The target is a nitroreductase family deazaflavin-dependent oxidoreductase from Nocardia, or possibly one domain of it.

Target sequence: MEPGGRGPTARAPRVAGRAPGLAVVVHRGRSSGRRYRTPVTVFARDGVYRVALTYGREVDWLKNILAAGEFELEINGRTETVRAPVVRHDPKASWAPPGVRQALSALGAEFYVEAPRA

Starting nanobody binder, numbered sequentially along the chain: QVQLQESGGGLVQSGGSLRLSCAASRNASFILYLGWYRQAPGNQRELVASIFDFRRIKYVDSVKGRFTISRDIAENTVYLQMNSLNPEDTAVYYCKGLVVNDYGASDYWGKGTQVTVSS

A model of the two together, with the target as the first chain:
């Protein structure tokens, strides 16, 4: 057991203070205007939300939030308005925690969407 | 410490059904990927079905249409519904999960659950 605050056990430093978790992206169709709800895994770190684009960039939920410039995120029992989503390219998935990088690389998931937390 | 625990194995007649479960021992952990594997005596352990995130599902050909992998997010549990079982499905079934916490992600194996299908 490593002494307080610095070890890899109960006192280990947190990766950006939050593990990834379940969230729901609420988005509106570009033509229909209808609301849709898409479950995603969100990584919250350094004041930023990130979602890997494991099915690429041609998915409707992503196109909808990019067109709107904002979306609602249902996370931890609350709803937060998130603004300014931006797609980033990272072929090595270096943004992701260790272990997750390998999984994303194996899937060929080189892109993610990023937005500041409120 | 994170542990994965399988359950739901047992003895069933050919044509029958079983549902396997794999659960993590700590509620602060998040299973990002889970694969179900099986190993019959004298064989290598083989992937049967896997799920990444909520949507990337794969099955090996021999179980397609008979097995369904699914996920209960609220219970942090992954299931394998096995229908139309035949004796060739007899094996020890293991779950292997990529479990993510504040530190990063690591793979964990369960201890296995026996599935026996009688003719």

All structures and effects on binding described here are computed predictions, not measurements.

The first variant changes binder aspartate 107 to tyrosine in CDR3, where the aspartate has no stable contact with the target. Relative to the starting design, this is predicted to be strongly advantageous, and the variant becomes the running best. Tyr107 only grazes target Ala103, but binder Phe54 gains packing on target Thr41 and binder Asp102 gains hydrogen bonds to target Arg18. The benefit may therefore be indirect, through the seating of the loops.

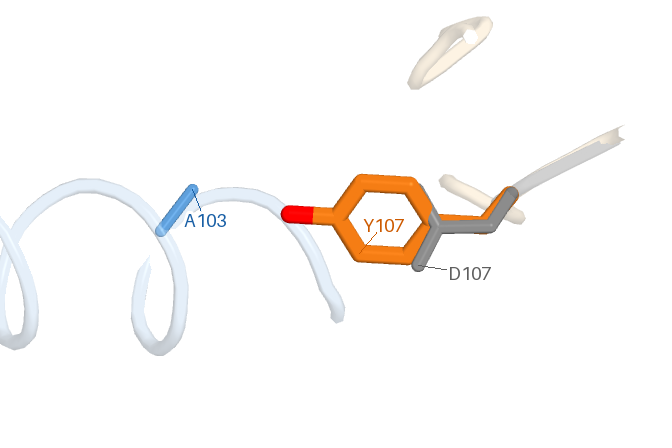
Binder aspartate 107 to tyrosine beside target Ala103, with the old side chain gray, the new one orange and target residues blue. Here and below, any dashes link polar atoms that lie close in one sampled model; a bond that most other predictions lack is treated as absent in the text.

In CDR1, binder leucine 32, which rests on target Val100, is changed to phenylalanine. The substitution is predicted to be severely damaging. The ring reaches target Thr41, Phe43 and Leu104 as well, but the pose shifts, and binder Arg56 loses its backbone hydrogen bond to target Tyr55. In this setting, the extra bulk may be accommodated at the expense of CDR2.

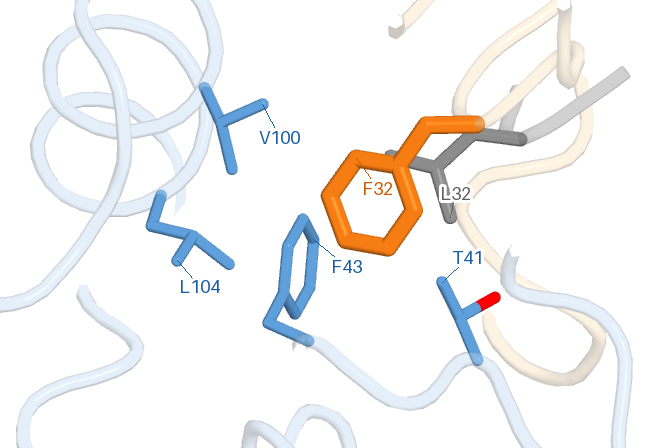
Binder leucine 32 to phenylalanine among target Thr41, Phe43, Val100 and Leu104.

The next variant combines binder leucine 32 to glutamine, phenylalanine 54 to isoleucine and aspartate 102 to glycine. Leu32 contacts target Val100, Phe54 in CDR2 lies against target Leu22, Val40 and Thr41, and Asp102 in CDR3 hydrogen-bonds to target Arg18. The set is predicted to be highly damaging, and no reliable pose emerges. Hydrophobic packing and polar bonding are altered together, so no single substitution can be blamed.

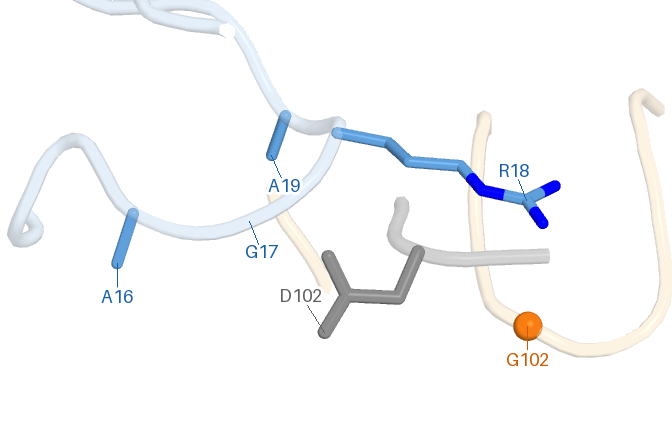
Binder aspartate 102 to glycine near target Ala16 to Ala19, with the variant laid onto the earlier design's pose.

Binder phenylalanine 52 to valine alters a CDR2 residue that packs against target Thr54, Leu104 and Leu107. This is predicted to be severely damaging, and the binder can no longer be placed with confidence. Valine is probably too short to fill the space beside the two helical leucines.

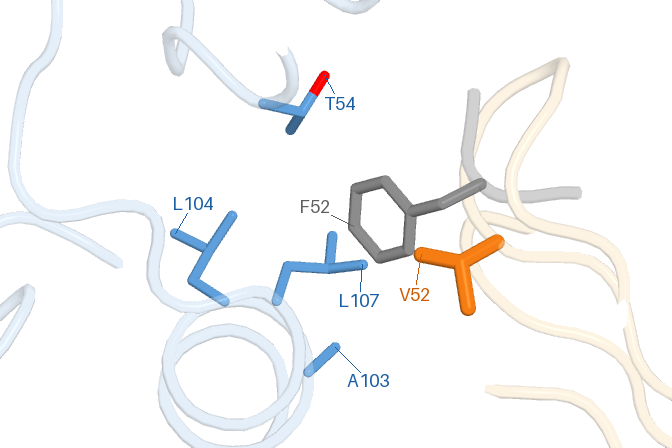
Binder phenylalanine 52 to valine with target Thr54, Ala103, Leu104 and Leu107.

Binder leucine 98, in CDR3, lightly brushes target Gly99 and Ala103 and is changed to lysine. The change is predicted to be highly damaging and leaves the pose uncertain. Such slight contacts explain little, although leucine may support the loop or suit these nonpolar surroundings better than a charged residue.

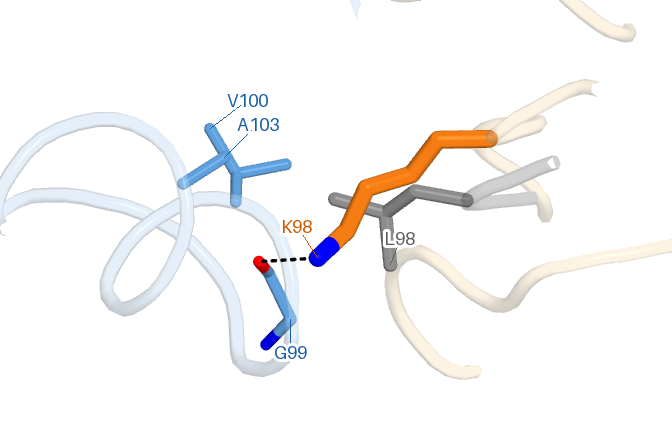
Binder leucine 98 to lysine near target Gly99, Val100 and Ala103.

Binder aspartate 53 to glutamate lengthens a CDR2 side chain that makes only marginal contact with target Thr41 and Thr54. It is predicted to be tolerated, with essentially no change, and is not carried forward. Glu53 hydrogen-bonds to both threonines, but binder Phe52 loses its packing on target Leu104 and binder Arg55 its packing on target Tyr55. Gains and losses plausibly cancel.

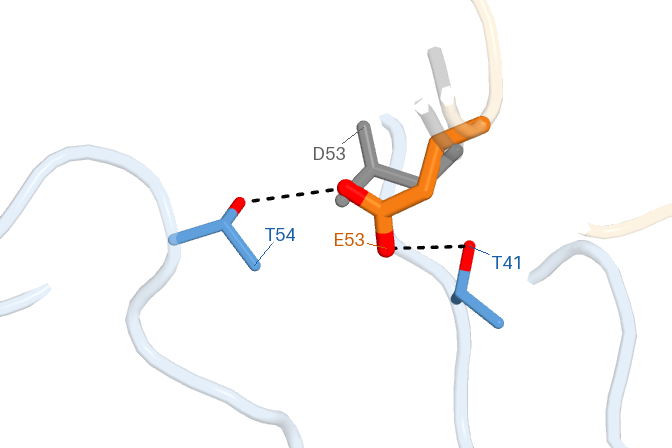
Binder aspartate 53 to glutamate with target Thr41 and Thr54.

Another variant joins binder leucine 32 to threonine, arginine 55 to phenylalanine and tyrosine 107 to methionine. Leu32 touches target Val100, Arg55 in CDR2 lies against target Tyr55 and bonds to it through the backbone, and Tyr107 skims target Ala103. Together they are predicted to be severely damaging. No dependable pose results, and the individual effects cannot be separated.

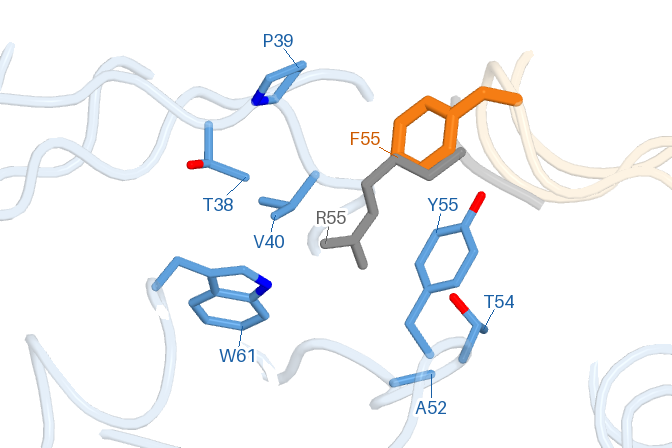
Binder arginine 55 to phenylalanine near target Pro39, Thr54, Tyr55 and Trp61.

Within CDR3, binder leucine 98 to histidine is combined with asparagine 101 to isoleucine and tyrosine 107 to isoleucine. The original contacts are all light: Leu98 with target Gly99 and Ala103, Asn101 with target Arg18 and Ala19, and Tyr107 with target Ala103. The combination is predicted to be damaging. His98 bonds to the backbone of target Gly99 and packs against Ala103, while neither isoleucine holds a contact. The pose shifts and binder Phe30 leaves target Pro20, Gly21 and Thr41, which may outweigh the new bond.

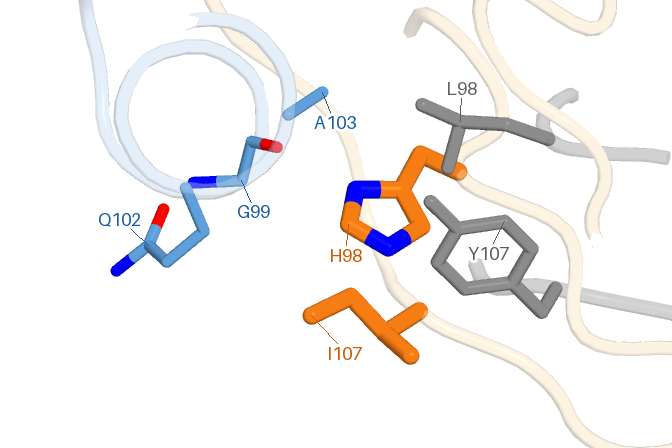
Binder leucine 98 to histidine and tyrosine 107 to isoleucine near target Gly99, Gln102 and Ala103.

Binder leucine 98 to tryptophan places a large ring at the position that grazes target Gly99 and Ala103. On its own, it is predicted to be highly damaging, with no trustworthy pose. Since lysine and the histidine-containing variant also fare poorly, the compact nonpolar shape of leucine may matter more than its contacts suggest.

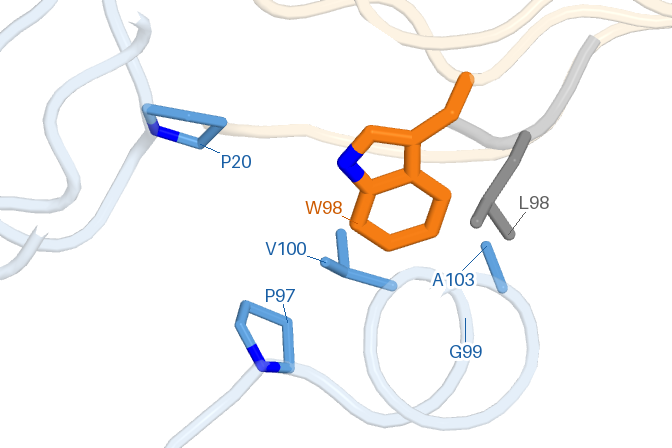
Binder leucine 98 to tryptophan near target Pro20, Pro97, Gly99, Val100 and Ala103.

Binder leucine 32 to isoleucine moves the branch point of the side chain resting on target Val100. The substitution is predicted to be damaging. Ile32 keeps that contact, and binder Asp102 gains a bond to the backbone of target Ala19, so the contacts do not account for the decline.

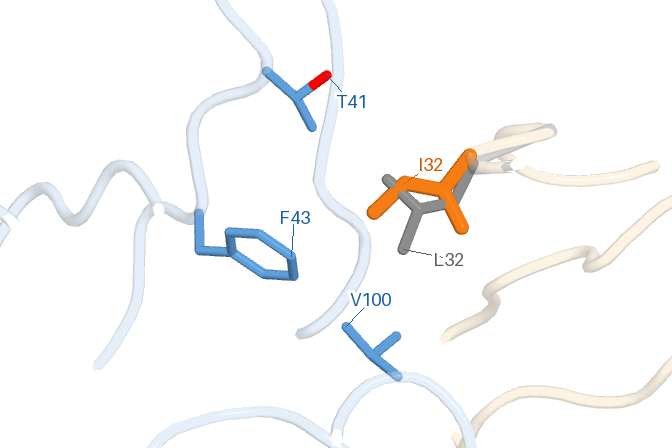
Binder leucine 32 to isoleucine with target Thr41, Phe43 and Val100.

Binder aspartate 102, which hydrogen-bonds to target Arg18 through both its backbone and its side chain, is next changed to alanine. This is predicted to be severely damaging. Ala102 keeps no stable contact, and binder Phe30 slips from target Pro20 and Gly21 toward Leu22. The carboxylate probably tethers CDR3 to the target's backbone, which a methyl group cannot do.

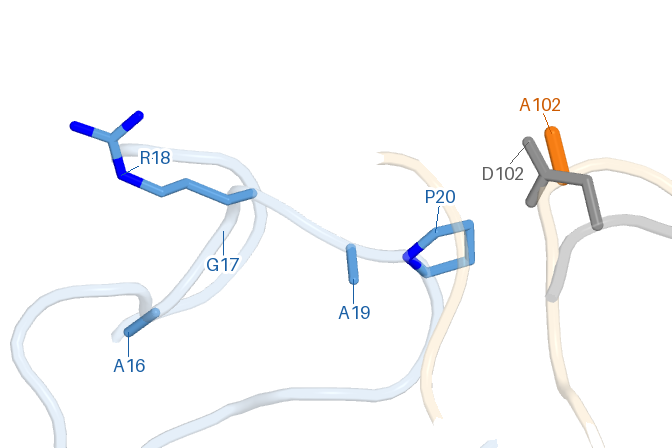
Binder aspartate 102 to alanine alongside target Ala16 to Pro20.

Binder arginine 56 to tyrosine replaces a CDR2 residue that packs against target Tyr55 and Leu107, bonds to the backbones of target Thr54 and Leu107, and bonds through its own backbone to Tyr55. The change is predicted to be damaging. Tyr56 preserves the packing and the bond to Tyr55 but loses the bonds to Thr54 and Leu107. Arginine's flexible reach and multiple donors likely suit those backbone carbonyls better.

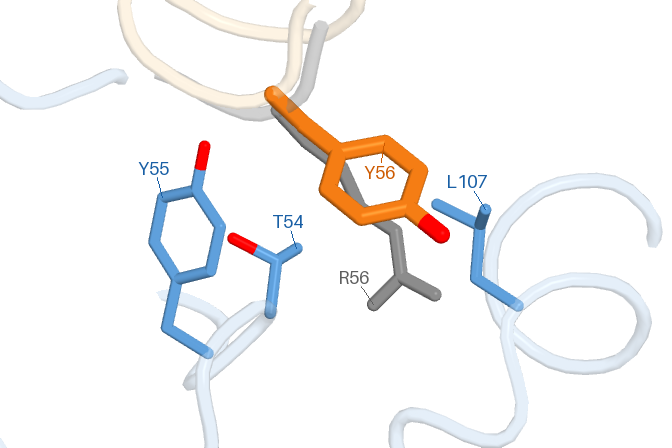
Binder arginine 56 to tyrosine with target Thr54, Tyr55 and Leu107.

Binder phenylalanine 52 to tyrosine adds a hydroxyl to the ring lying against target Thr54, Leu104 and Leu107. It is predicted to be damaging, though less so than valine. The contacts are unchanged and offer no direct explanation, but burying a hydroxyl in this largely nonpolar site may be costly.

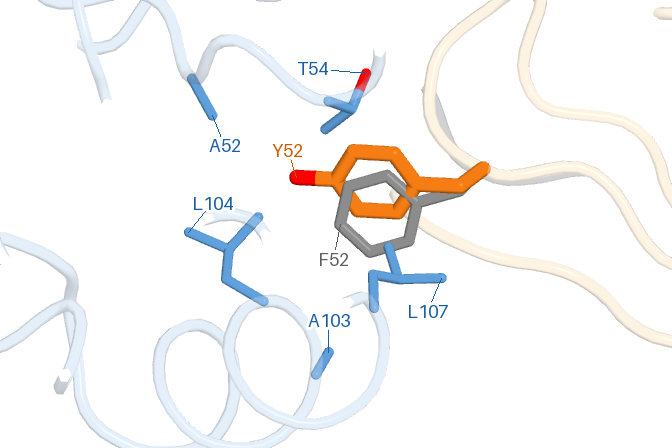
Binder phenylalanine 52 to tyrosine with target Ala52, Thr54, Ala103, Leu104 and Leu107.

In CDR3, binder alanine 105 to glycine removes a methyl group from a residue that packs against target Gly99. The substitution is predicted to be advantageous and joins Tyr107 in the running best. Gly105 forms a backbone-to-backbone hydrogen bond with target Pro98, as alanine does in the starting design. The pose shifts, with binder Phe30 gaining a similar bond to target Pro20 and binder Leu32 leaving target Val100. Glycine's flexibility and small size may let the loop settle closer.

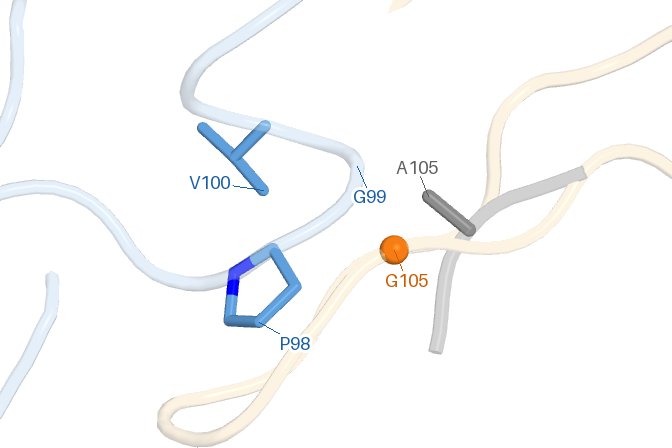
Binder alanine 105 to glycine beside target Pro98, Gly99 and Val100.

On this background, binder leucine 32 to phenylalanine is combined with lysine 58 to asparagine and valine 100 to tryptophan. Leu32 now touches target Thr41, Lys58 in CDR2 has no stable contact, and binder Val100 in CDR3 packs against target Phe43 and Val100. The variant is predicted to be highly damaging. It adopts a different pose, with Trp100 against target Arg18, Ala19, Pro20 and Pro97, Phe32 extending to target Thr54 and the helix at Val100, and Asn58 free. The added bulk may be incompatible with the earlier seating.

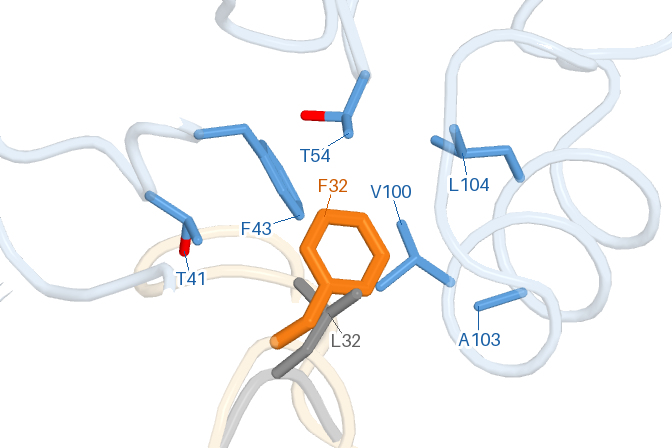
Binder leucine 32 to phenylalanine among target Thr41, Phe43, Thr54, Val100, Ala103 and Leu104.

Binder leucine 32 to phenylalanine is then made alone in the Gly105 design, where the leucine touches target Thr41. It is predicted to be damaging, although less severely than before. Phe32 adds target Val100 and Leu104, while binder Asp53 loses its packing on target Tyr55. Again the ring may disturb CDR2 in this setting.

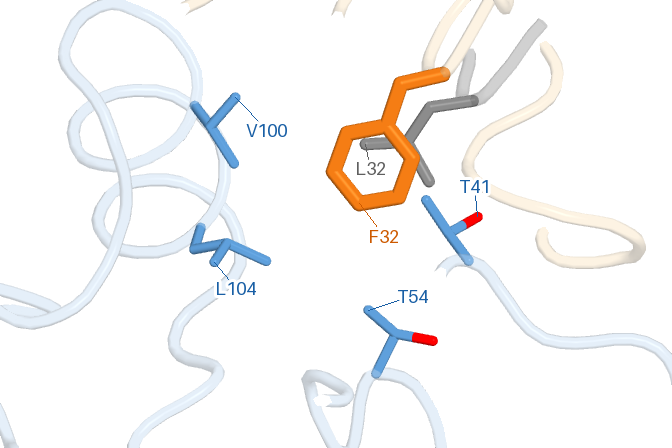
Binder leucine 32 to phenylalanine with target Thr41, Thr54, Val100 and Leu104.

A further variant carries binder phenylalanine 52 to valine, valine 100 to tryptophan and glycine 104 to arginine. Phe52 packs against target Ala103, Leu104 and Leu107, binder Val100 against target Phe43 and Val100, and Gly104 in CDR3 skims target Pro97, Pro98 and Val100. The set is predicted to be damaging. In a shifted pose, Val52 touches target Thr54 and Leu107, Trp100 moves from target Phe43 toward the Arg18 to Pro20 stretch, and Arg104 meets target Pro98. Binder Phe30 loses its hold on target Pro20, Gly21 and Leu22, a possible cause that cannot be assigned to one substitution.

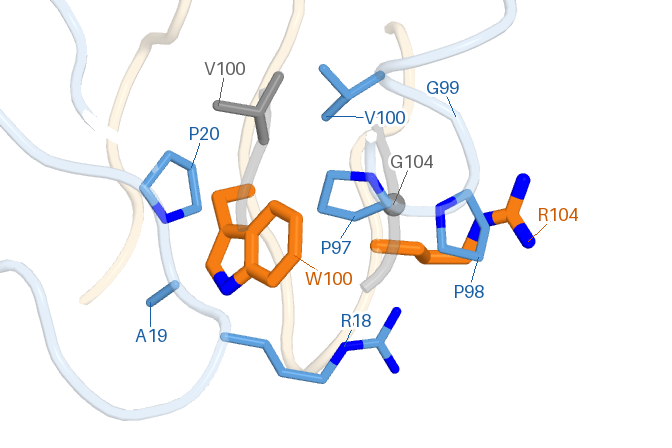
Binder valine 100 to tryptophan and glycine 104 to arginine near target Arg18 to Pro20 and Pro97 to Val100, with the old binder laid onto the new pose.

In CDR1, binder asparagine 27 to tyrosine, phenylalanine 30 to asparagine and leucine 32 to phenylalanine are made together. Asn27 has no stable contact, Phe30 packs against target Gly21, Leu22 and Thr41 and shares a backbone bond with Pro20, and Leu32 touches target Thr41. The combination is predicted to be advantageous, and all three enter the running best. Tyr27 remains free, Asn30 hydrogen-bonds to target Thr41 and the Pro20 backbone, and Phe32 packs against target Thr41, Phe43, Val100 and Leu104. Because Phe32 alone is unfavorable, its neighbors appear to matter. The smaller Asn30 may make room for the ring, although no variant isolates this.

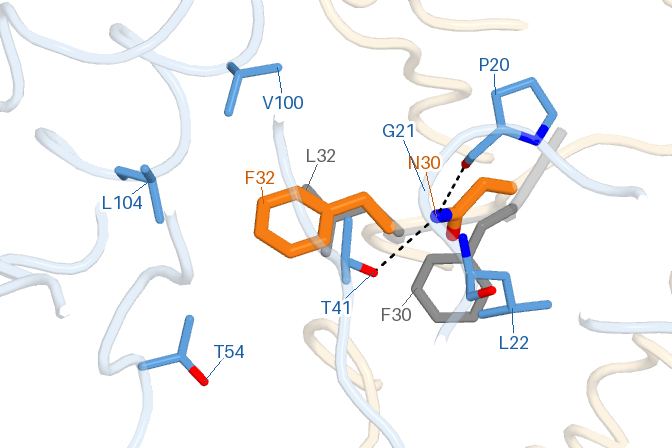
Binder phenylalanine 30 to asparagine and leucine 32 to phenylalanine with target Pro20, Leu22, Thr41, Val100 and Leu104.

Binder valine 100 to tryptophan is now made alone, at the residue packed against target Phe43 and Val100. It is predicted to be severely damaging. Trp100 adds target Thr41 and Pro97, but the pose shifts, binder Asn30 loses its bond to target Thr41, and binder Ala28 and Asn101 leave target Ala19 and Pro20. All the Trp100 variants alter the pose, suggesting that the site is too small for an indole.

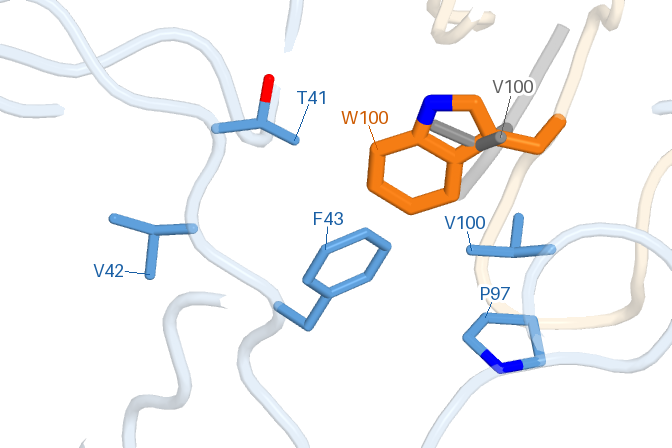
Binder valine 100 to tryptophan among target Thr41, Val42, Phe43, Pro97 and Val100.

The best design overall carries binder Tyr27, Asn30, Phe32, Gly105 and Tyr107. It is predicted to be strongly advantageous relative to the start, with a confidently modelled interface.

Final binder sequence: QVQLQESGGGLVQSGGSLRLSCAASRYASNIFYLGWYRQAPGNQRELVASIFDFRRIKYVDSVKGRFTISRDIAENTVYLQMNSLNPEDTAVYYCKGLVVNDYGGSYYWGKGTQVTVSS

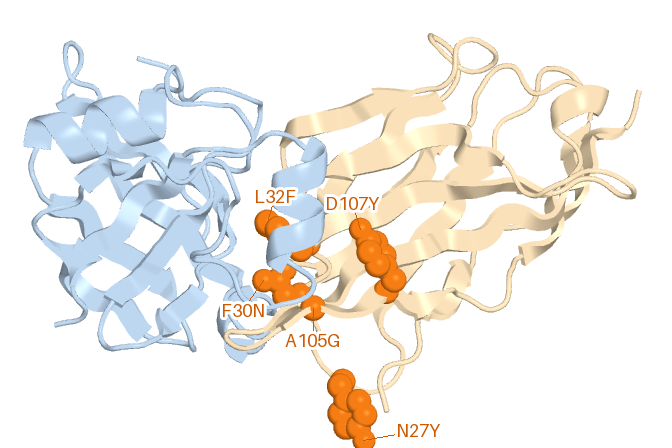
The whole final complex, with the target pale blue, the binder pale orange and the side chains that differ from the start as orange spheres.

For this target, the predictions favor a hydrophobic core of closely matched size. Binder Phe52 covers target Ala103, Leu104 and Leu107, a small binder Val100 meets target Phe43 and Val100, and binder Phe54 lies on target Leu22, Pro39 and Val40. Phenylalanine at binder position 32 is favored only in the company of Tyr27 and Asn30.

Around this core, the predictions favor polar groups that reach the target's backbone and Thr41. Binder Asn30 and an acidic residue at 53 bond to that threonine, while binder Arg55 and Arg56 pack against target Tyr55 and bond to nearby backbone. Binder Asp102 is worth retaining, although its backbone partner becomes target Ala44 in the final model. CDR3 also does best with Leu98, Gly105 and Tyr107, despite their limited contact.

The predictions disfavor valine or tyrosine at binder position 52, tyrosine at 56, lysine or tryptophan at 98, tryptophan at 100 and alanine at 102. Larger side chains that add local contacts often do so at the expense of contacts made by the other loops.